# Shaping a minibinder against a Shewanella DUF3630 protein

The target is a DUF3630 family protein from Shewanella, possibly a single domain of it. Its binding site spans helices, strands and loops, and mixes many glutamates with neutral polar and hydrophobic residues.

Target sequence: MNHDENRHIQWPAILIQEEQAELVYLASEQEWRLEEQNHIEEMSRLLDASGVTYNLSLAQRAQLKPDTRLSWQVSDEPLCLPQVLALVRVHASVSGHCCTAKLGAETMEQVFEIMKYIEEN

The starting binder, 83 residues long: QTIEQSARSQLEMRSLPGFIQLMKDVVKELAAKGIPTGSEEAMALVLQRVAENGFTEELKAAGIKDKSVMFFFGRAARKHRRQ

Predicted complex (target, then binder):
Amino acid sequence: MNHDENRHIQWPAILIQEEQAELVYLASEQEWRLEEQNHIEEMSRLLDASGVTYNLSLAQRAQLKPDTRLSWQVSDEPLCLPQVLALVRVHASVSGHCCTAKLGAETMEQVFEIMKYIEEN
Amino acid sequence: QTIEQSARSQLEMRSLPGFIQLMKDVVKELAAKGIPTGSEEAMALVLQRVAENGFTEELKAAGIKDKSVMFFFGRAARKHRRQ
């Protein structure tokens, strides 16, 4: 049985939950494993460091056995940079950062630099 | 809950006097006891401390649910883990 269906994910990654304004910055797979223990919305998405978007796998029920973990599958509907920036601006605002309407990025790498800054400050 | 409602809840909790500090204090308590922050025991302790410190009525009046409180708590837990 393949227990590591998430091995393609390039860390850090951003967890995006449809009902939450705050994004979750995950610096490593270890941080995801800790975050995985919390309630994770069925419609959650993950954006990895290479800009690939994932959805939670439909095989969630197959992970009811001991040592079963949530798995991510590449999304058919990837998030584009403008969509990601809109999410990041909301996240920055609810995280107590000002001037969020002026946040900009030309690449996904710059998005992750912004997210790291918000996380550290 | 919508993104807008979530944003309102998070901003409201951030504005409550002493609430951020309570979350930090609970994280330290859990760490001292060796309780994982994602556990059911951690959730029970967070909600117990919220009630003991008099936040329950303000959260209820603002329509803020336990799920949102736990998400807010998660930020404090992640920051502590990274120190």
């Amino acid at each position: 049985m393949n227990h590591d269906e998430n091995r393609h994910i390039q860390w850090p990654a951003i967890l995006i939950q449809e009902e939450q304004a705050e994004l979750v910055y995950l610096a490593s797979e270890q941080e995801w494993r800790l975050e995985e223990q919390n309630h994770i919305e069925e419609m959650s998405r993950l954006l990895d460091a290479s800009g690939v978007t994932y959805n939670l796998s439909l095989a969630q029920r197959a992970q009811l056995k001991p040592d079963t973990r949530l798995s991510w599958q590449v999304s058919d509907e990837p998030l584009c940079l403008p969509q990601v920036l809109a999410l990041v601006r909301v996240h920055a605002s609810v995280s107590g950062h000002c001037c969020t309407a002026k946040l900009g990025a030309e690449t996904m790498e710059q998005v992750f630099e912004i997210m790291k800054y918000i996380e550290e400050n | 809950q919508t993104i807008e409602q979530s944003a309102r809840s998070q901003l409201e909790m951030r504005s409550l006097p002493g609430f951020i500090q309570l979350m930090k204090d609970v994280v330290k308590e859990l760490a001292a006891k060796g309780i994982p922050t994602g556990s059911e025991e951690a959730m029970a302790l967070v909600l117990q401390r919220v009630a003991e410190n008099g936040f329950t009525e303000e959260l209820k009046a603002a329509g803020i649910k336990d799920k949102s409180v736990m998400f807010f708590f998660g930020r404090a837990a992640r920051k502590h883990r990274r120190q």

All structures and binding effects here are computed estimates that have not been tested by experiment. Each trial makes a mutation in the current lead, the best binder so far, and is compared with it.

## The fifth helix, the first helix and a position off the interface

Binder Arg78, in the fifth helix, forms salt bridges with target Glu22 and Glu35 and rests against Val24. What does R78W do?

It is predicted to diminish binding and is set aside. The variant cannot be placed reliably on the target, so its contacts are unknown. A neutral, bulky indole probably cannot replace a positive charge between glutamates.

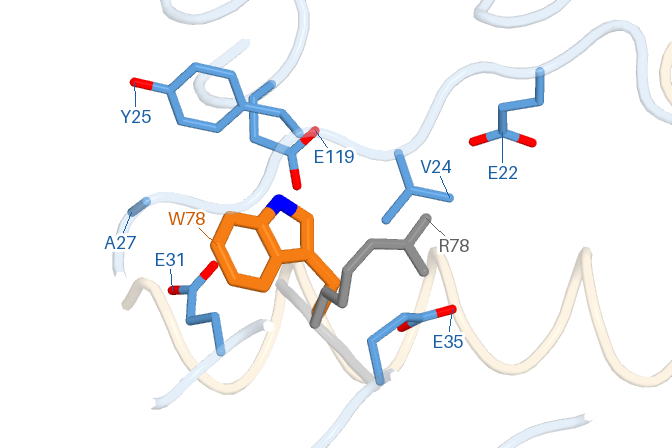
R78W, overlaid on the earlier design's pose, with the old side chain gray, the new one orange and target residues including Glu22, Val24 and Glu35 blue. Here and below, any dashes link polar atoms that lie close in one sampled model; the text goes by what most predictions agree on, which may be fewer bonds.

In the first helix, binder Arg14 hydrogen-bonds to the backbone of target Val94 and touches Ser95. How does R14Y fare?

Predicted binding is essentially unchanged, and arginine stays. The tyrosine makes no lasting target contact, and binder Lys67 loses its salt bridge to target Glu19. These contacts seem dispensable in this design.

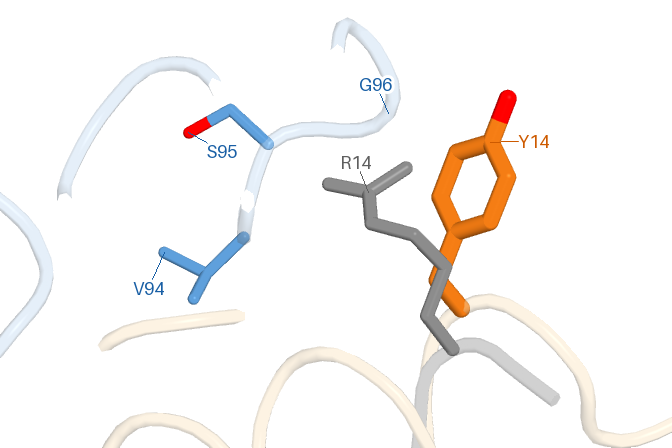
R14Y beside target Val94, Ser95 and Gly96.

Binder Ile20, in the second helix, has no persistent contact with the target. What follows from I20V?

Modeled binding holds level, so the current lead stands. Valine also stays clear of the target, although binder Phe71 loses touch with target Val24. Trimming a methylene away from the interface appears to matter little.

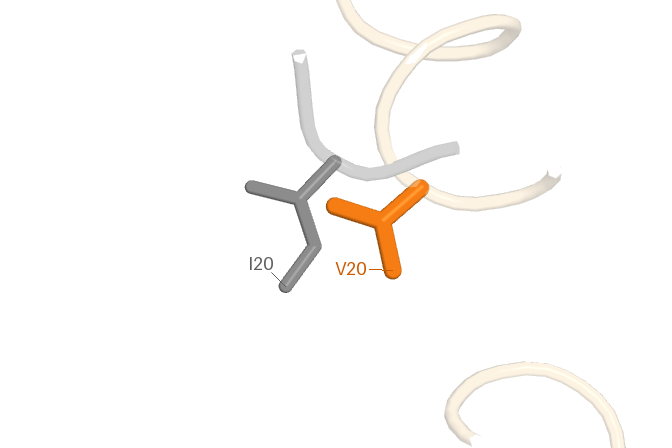
I20V, with no target residue near enough to draw.

Back in the fifth helix, binder Phe71 lies against target Gln20, Glu22 and Val24. What is the effect of F71Y?

This mutation is predicted to boost binding and enters the current lead. Tyr71 touches target Gln17 and Gln20 and hydrogen-bonds to Gln17 and Glu41. Binder Lys67 gains a salt bridge to that glutamate, while binder Ile3 leaves target Gln20. The hydroxyl likely suits these polar surroundings better than a bare ring does.

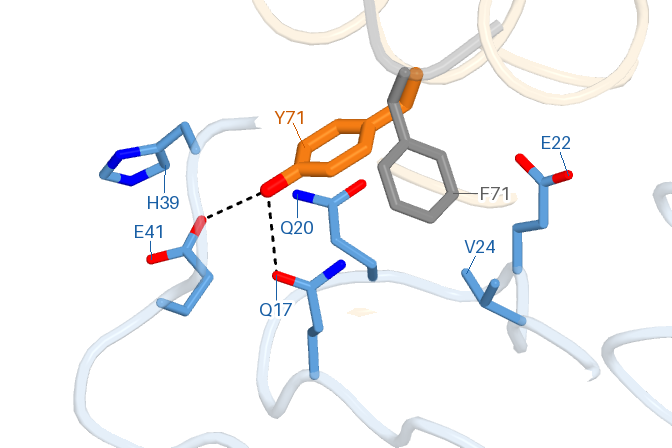
F71Y among target Gln17, Gln20, Glu22 and Glu41.

Binder Arg75 contacts target Glu22 and Ser95, with hydrogen bonds to Ser95 and the Ile118 backbone. What happens with R75S?

A boost in binding is predicted, and the serine is carried forward. Ser75 exchanges the old contacts for a hydrogen bond to target Glu22. A short donor may fit here without the cost of ordering a long, flexible side chain, though the contacts alone do not explain the gain.

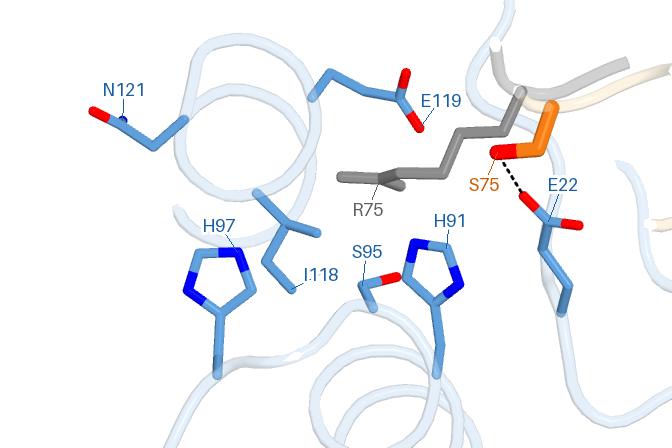
R75S with target Glu22, Ser95 and Ile118.

## The amino terminus and the first helix

Binder Ser6 sits against target Gln20 and Ala21 and hydrogen-bonds to the Ala21 backbone. How does S6R compare?

The arginine is expected to diminish binding, so serine remains. Arg6 reaches target Glu18 and Glu19, forming a salt bridge with Glu18 and a hydrogen bond to its backbone. Other contacts appear nearby, but binder Ile3 loses target Glu19 and Ala21, and binder Lys67 loses its salt bridge to target Glu41. The larger residue may disturb a close fit that a new charge pair cannot repay.

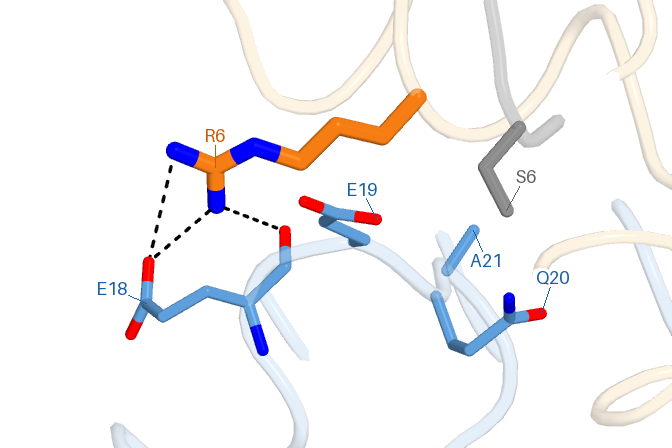
S6R alongside target Glu18, Glu19, Gln20 and Ala21.

Binder Ile3 touches target Glu19 and Ala21. What does I3Y bring?

The models indicate a boost in binding, and Tyr3 joins the current lead. It keeps those contacts, extends to target Gln20, Leu87 and Val90, and hydrogen-bonds through its own backbone to target Glu19. The larger ring probably helps by spanning from the target's loop to a hydrophobic patch on a helix.

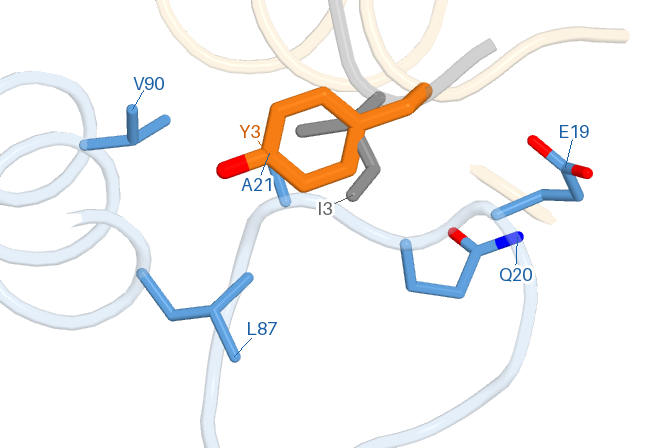
I3Y with target Glu19, Gln20, Ala21, Leu87 and Val90.

Binder Gln10 leans on target Val94. How does binding respond to Q10Y?

It is predicted to diminish sharply, and glutamine is retained. Tyr10 touches target Glu22 as well as Val94, and binder Arg78 gains packing against target Glu35, but binder Tyr71 loses its hydrogen bond to target Glu41. The ring may unsettle the neighboring polar network, although these changes hardly account for so large a drop.

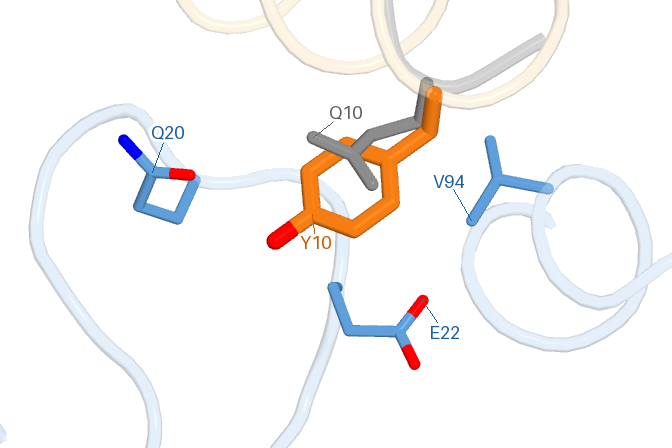
Q10Y near target Gln20, Glu22 and Val94.

At the tip of the chain, binder Gln1 only grazes target Glu19 and Gln20. What comes of Q1Y?

The mutation is predicted to diminish binding and is dropped. Tyr1 merely brushes target Gln20, and the contacts offer no clear reason for the decline.

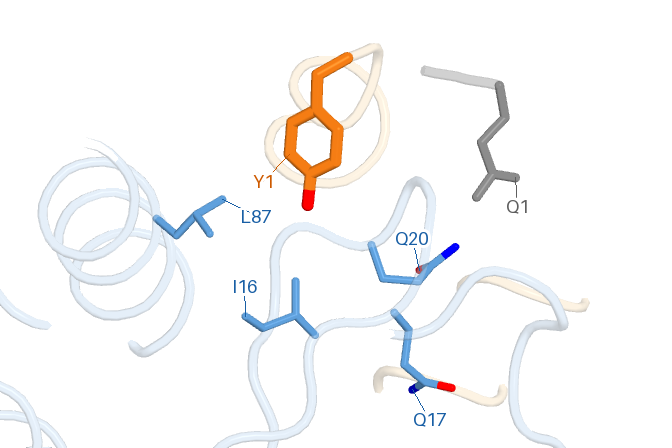
Q1Y, with the old binder overlaid on the new pose, near target Gln17, Gln20 and Leu87.

Binder Leu11 makes a hydrophobic contact with target Val94. Where does L11F leave the design?

Computed binding diminishes, so leucine stays. Phe11 touches target Ser93 in addition to Val94. One possibility is that the rigid ring covers the polar serine without offering it a hydrogen bond.

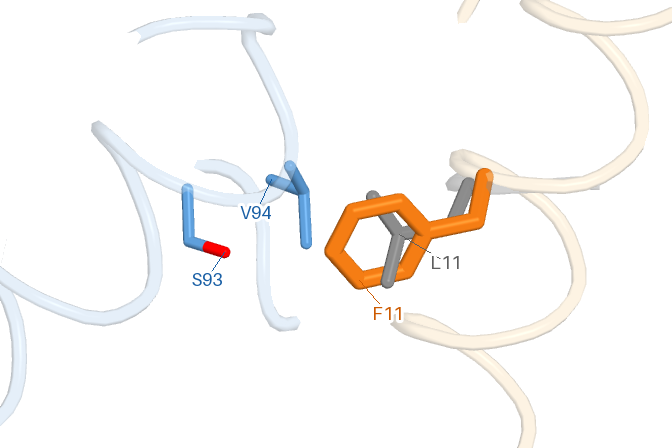
L11F beside target Ser93 and Val94.

## The end of the fifth helix

Binder Arg82 forms salt bridges with target Glu31 and Glu119 and hydrogen-bonds to the Tyr25 backbone. What does R82L do?

It is predicted to diminish binding greatly and is discarded. Leu82 scarcely reaches the glutamates. Binder Arg81 gains a salt bridge to target Glu35, but distant binder Tyr3 loses its hydrogen bond to target Glu19 and its contact with Ala21 and Val90. Removing the charge likely loosens an anchor that positions the wider interface.

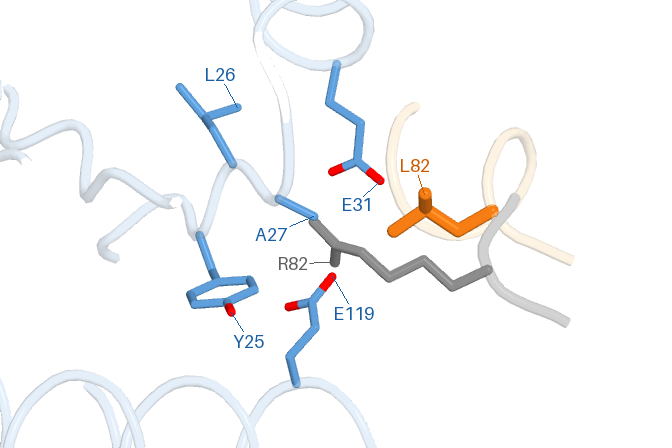
R82L with target Tyr25, Glu31 and Glu119.

R82Y replaces the same arginine, with the same partners, by a ring that can donate a hydrogen bond. How does it fare?

Predicted binding again diminishes steeply, and Arg82 is kept. Tyr82 simply lies against target Glu119. Binder Tyr3 and Tyr71 lose their hydrogen bonds to the target, and binder Arg81 leaves target Leu34. Together, these trials suggest that this acidic patch needs a positive charge with long reach.

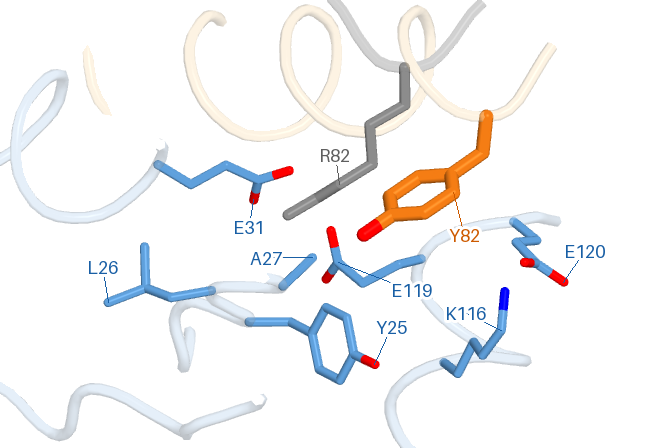
R82Y near target Tyr25, Glu31 and Glu119.

## Across the face of the first and fifth helices

Binder Tyr3 covers target Glu19, Gln20, Ala21, Leu87 and Val90, with its backbone bonded to Glu19. What happens when Y3F removes the hydroxyl?

The change is expected to diminish binding, so tyrosine stays. Phe3 retains most of the packing but loses target Leu87 and the backbone hydrogen bond. Since that bond does not use the hydroxyl, tyrosine's advantage over phenylalanine and isoleucine may lie in its reach and how it seats the helix.

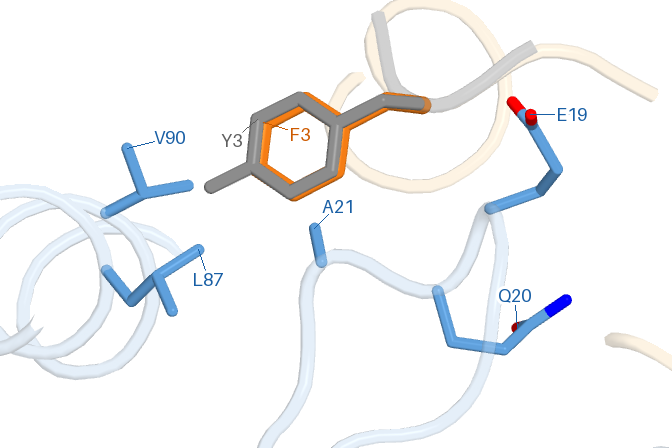
Y3F among target Glu19, Ala21, Leu87 and Val90.

Binder Tyr71 now touches target Gln17 and Gln20 and hydrogen-bonds to Glu41. What does the reversal Y71F do in this background?

It is predicted to diminish binding severely and is rejected. Phe71 holds only target Gln20, and binder Tyr3 loses its grip on target Glu19. As the hydroxyl is the sole chemical difference, its hydrogen bonding likely helps steady the interface.

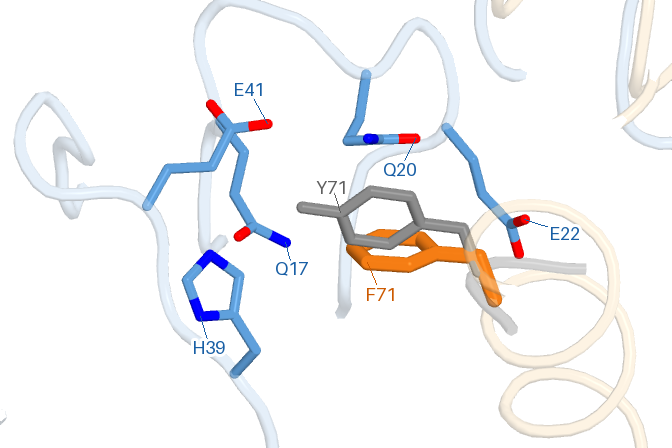
Y71F with target Gln17, Gln20 and Glu41.

Binder Gly74, in the fifth helix, makes no consistent target contact. What is the result of G74F?

Phenylalanine is predicted to boost binding and becomes part of the current lead. It settles against target Asn38, which also gains hydrogen bonds from binder Thr37 and the backbone of binder Gly38, both in a loop. Binder Arg78 adds packing against target Glu35. The ring probably fills a gap and helps engage the loop, and replacing glycine may also stabilize the helix.

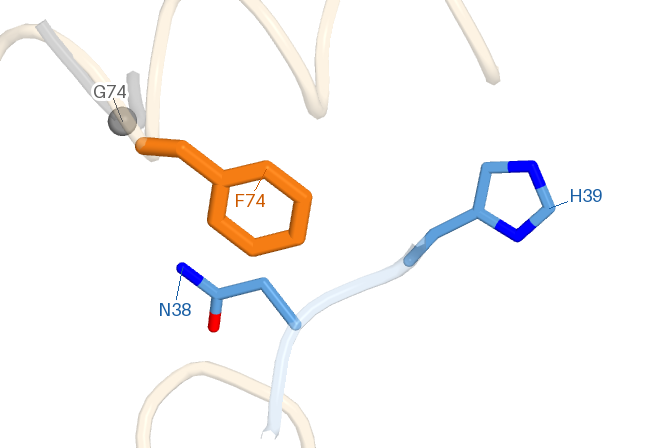
G74F beside target Asn38 and His39.

Binder Leu11 still rests on target Val94. How does L11Y compare?

Predicted binding stays about the same, and leucine is retained. Tyr11 touches target Ser93 and Val94 and hydrogen-bonds to Ser93, while binder Tyr71 picks up target His39. The hydrogen bond may offset the cost of a ring here, which would explain why tyrosine is neutral where phenylalanine is unfavorable.

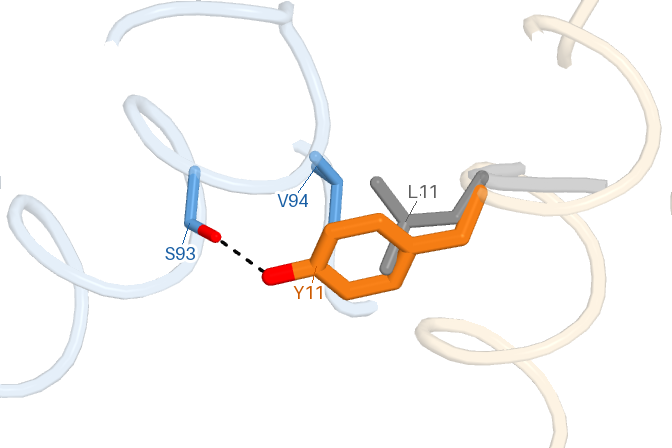
L11Y next to target Ser93 and Val94.

In the current lead, binder Tyr71 lies against target Gln20 and Glu41 and hydrogen-bonds to the latter. What follows from Y71N?

Asparagine diminishes modeled binding and is not adopted. It bonds to target Gln20 instead. Binder Ser6 and Thr37 lose their hydrogen bonds to target Gln20 and Asn38, respectively, although binder Lys79 gains one to the target's Ile118 backbone. The position seems to need both a polar tip and the length to carry it to target Glu41.

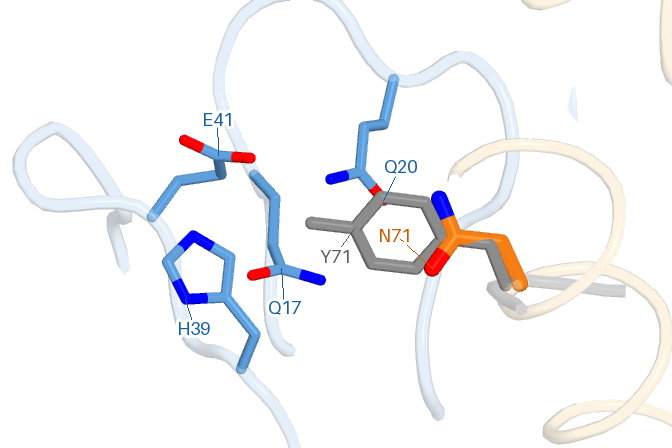
Y71N among target Gln17, Gln20, His39 and Glu41.

Binder Arg14 now contacts target Ser95 and Gly96 and hydrogen-bonds to the Ser95 backbone. What does R14S do?

It is predicted to diminish binding greatly, so arginine remains. Ser14 has no stable target contact, and the binder shifts. Binder Arg81 gains a salt bridge to target Glu31, while binder Tyr3 loses its hydrogen bond to target Glu19 and its contact with Gln20 and Ala21. Because R14Y also gives up contact yet is neutral, side-chain size may matter more than charge, or this lead may depend on the position more than the starting design does.

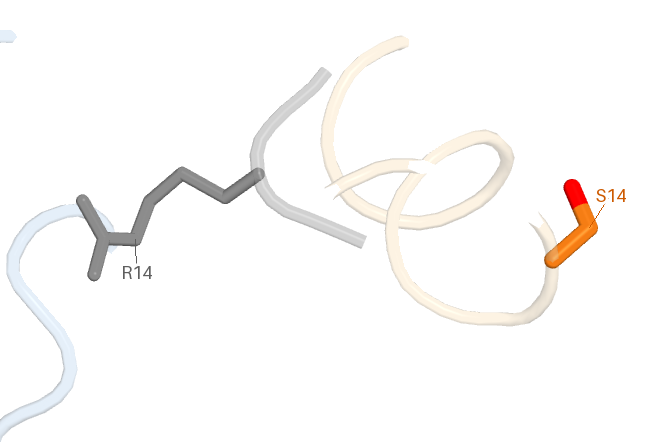
R14S, with the old binder overlaid on the new pose and no target residue near enough to draw.

## The whole interface

The best design carries I3Y/F71Y/G74F/R75S. Together these mutations are predicted to boost binding greatly over the start, and the interface is modeled with confidence.

Its sequence: QTYEQSARSQLEMRSLPGFIQLMKDVVKELAAKGIPTGSEEAMALVLQRVAENGFTEELKAAGIKDKSVMYFFFSAARKHRRQ

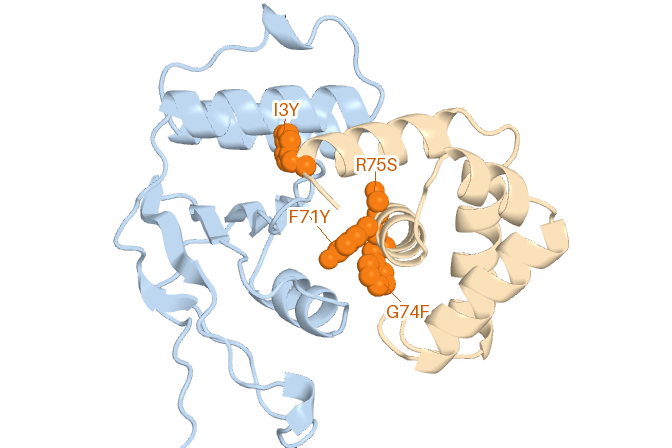
The final complex, with the target pale blue, the binder pale orange and side chains that differ from the start as orange spheres.

Along the binder's fifth helix, the predictions favor Arg78 paired with target Glu22 and Glu35, and Arg82 paired with target Glu31 and Glu119. They also favor Tyr71 reaching target Glu41, Phe74 covering target Asn38, and a small, polar Ser75 beside target Glu22. In the binder's first helix, they favor Tyr3 extending to target Leu87 and Val90, a compact Ser6, Gln10 and Leu11 against target Val94, and a large residue such as arginine at 14. Tyrosine is tolerated at 11.

In the binder, the predictions argue against uncharged replacements at 78 or 82, phenylalanine at 3, 11 or 71, short side chains at 14 or 71, arginine at 6, and tyrosine at 1 or 10. Added bulk appears to pay where it reaches unused target surface while leaving the existing salt bridges and hydrogen bonds in place.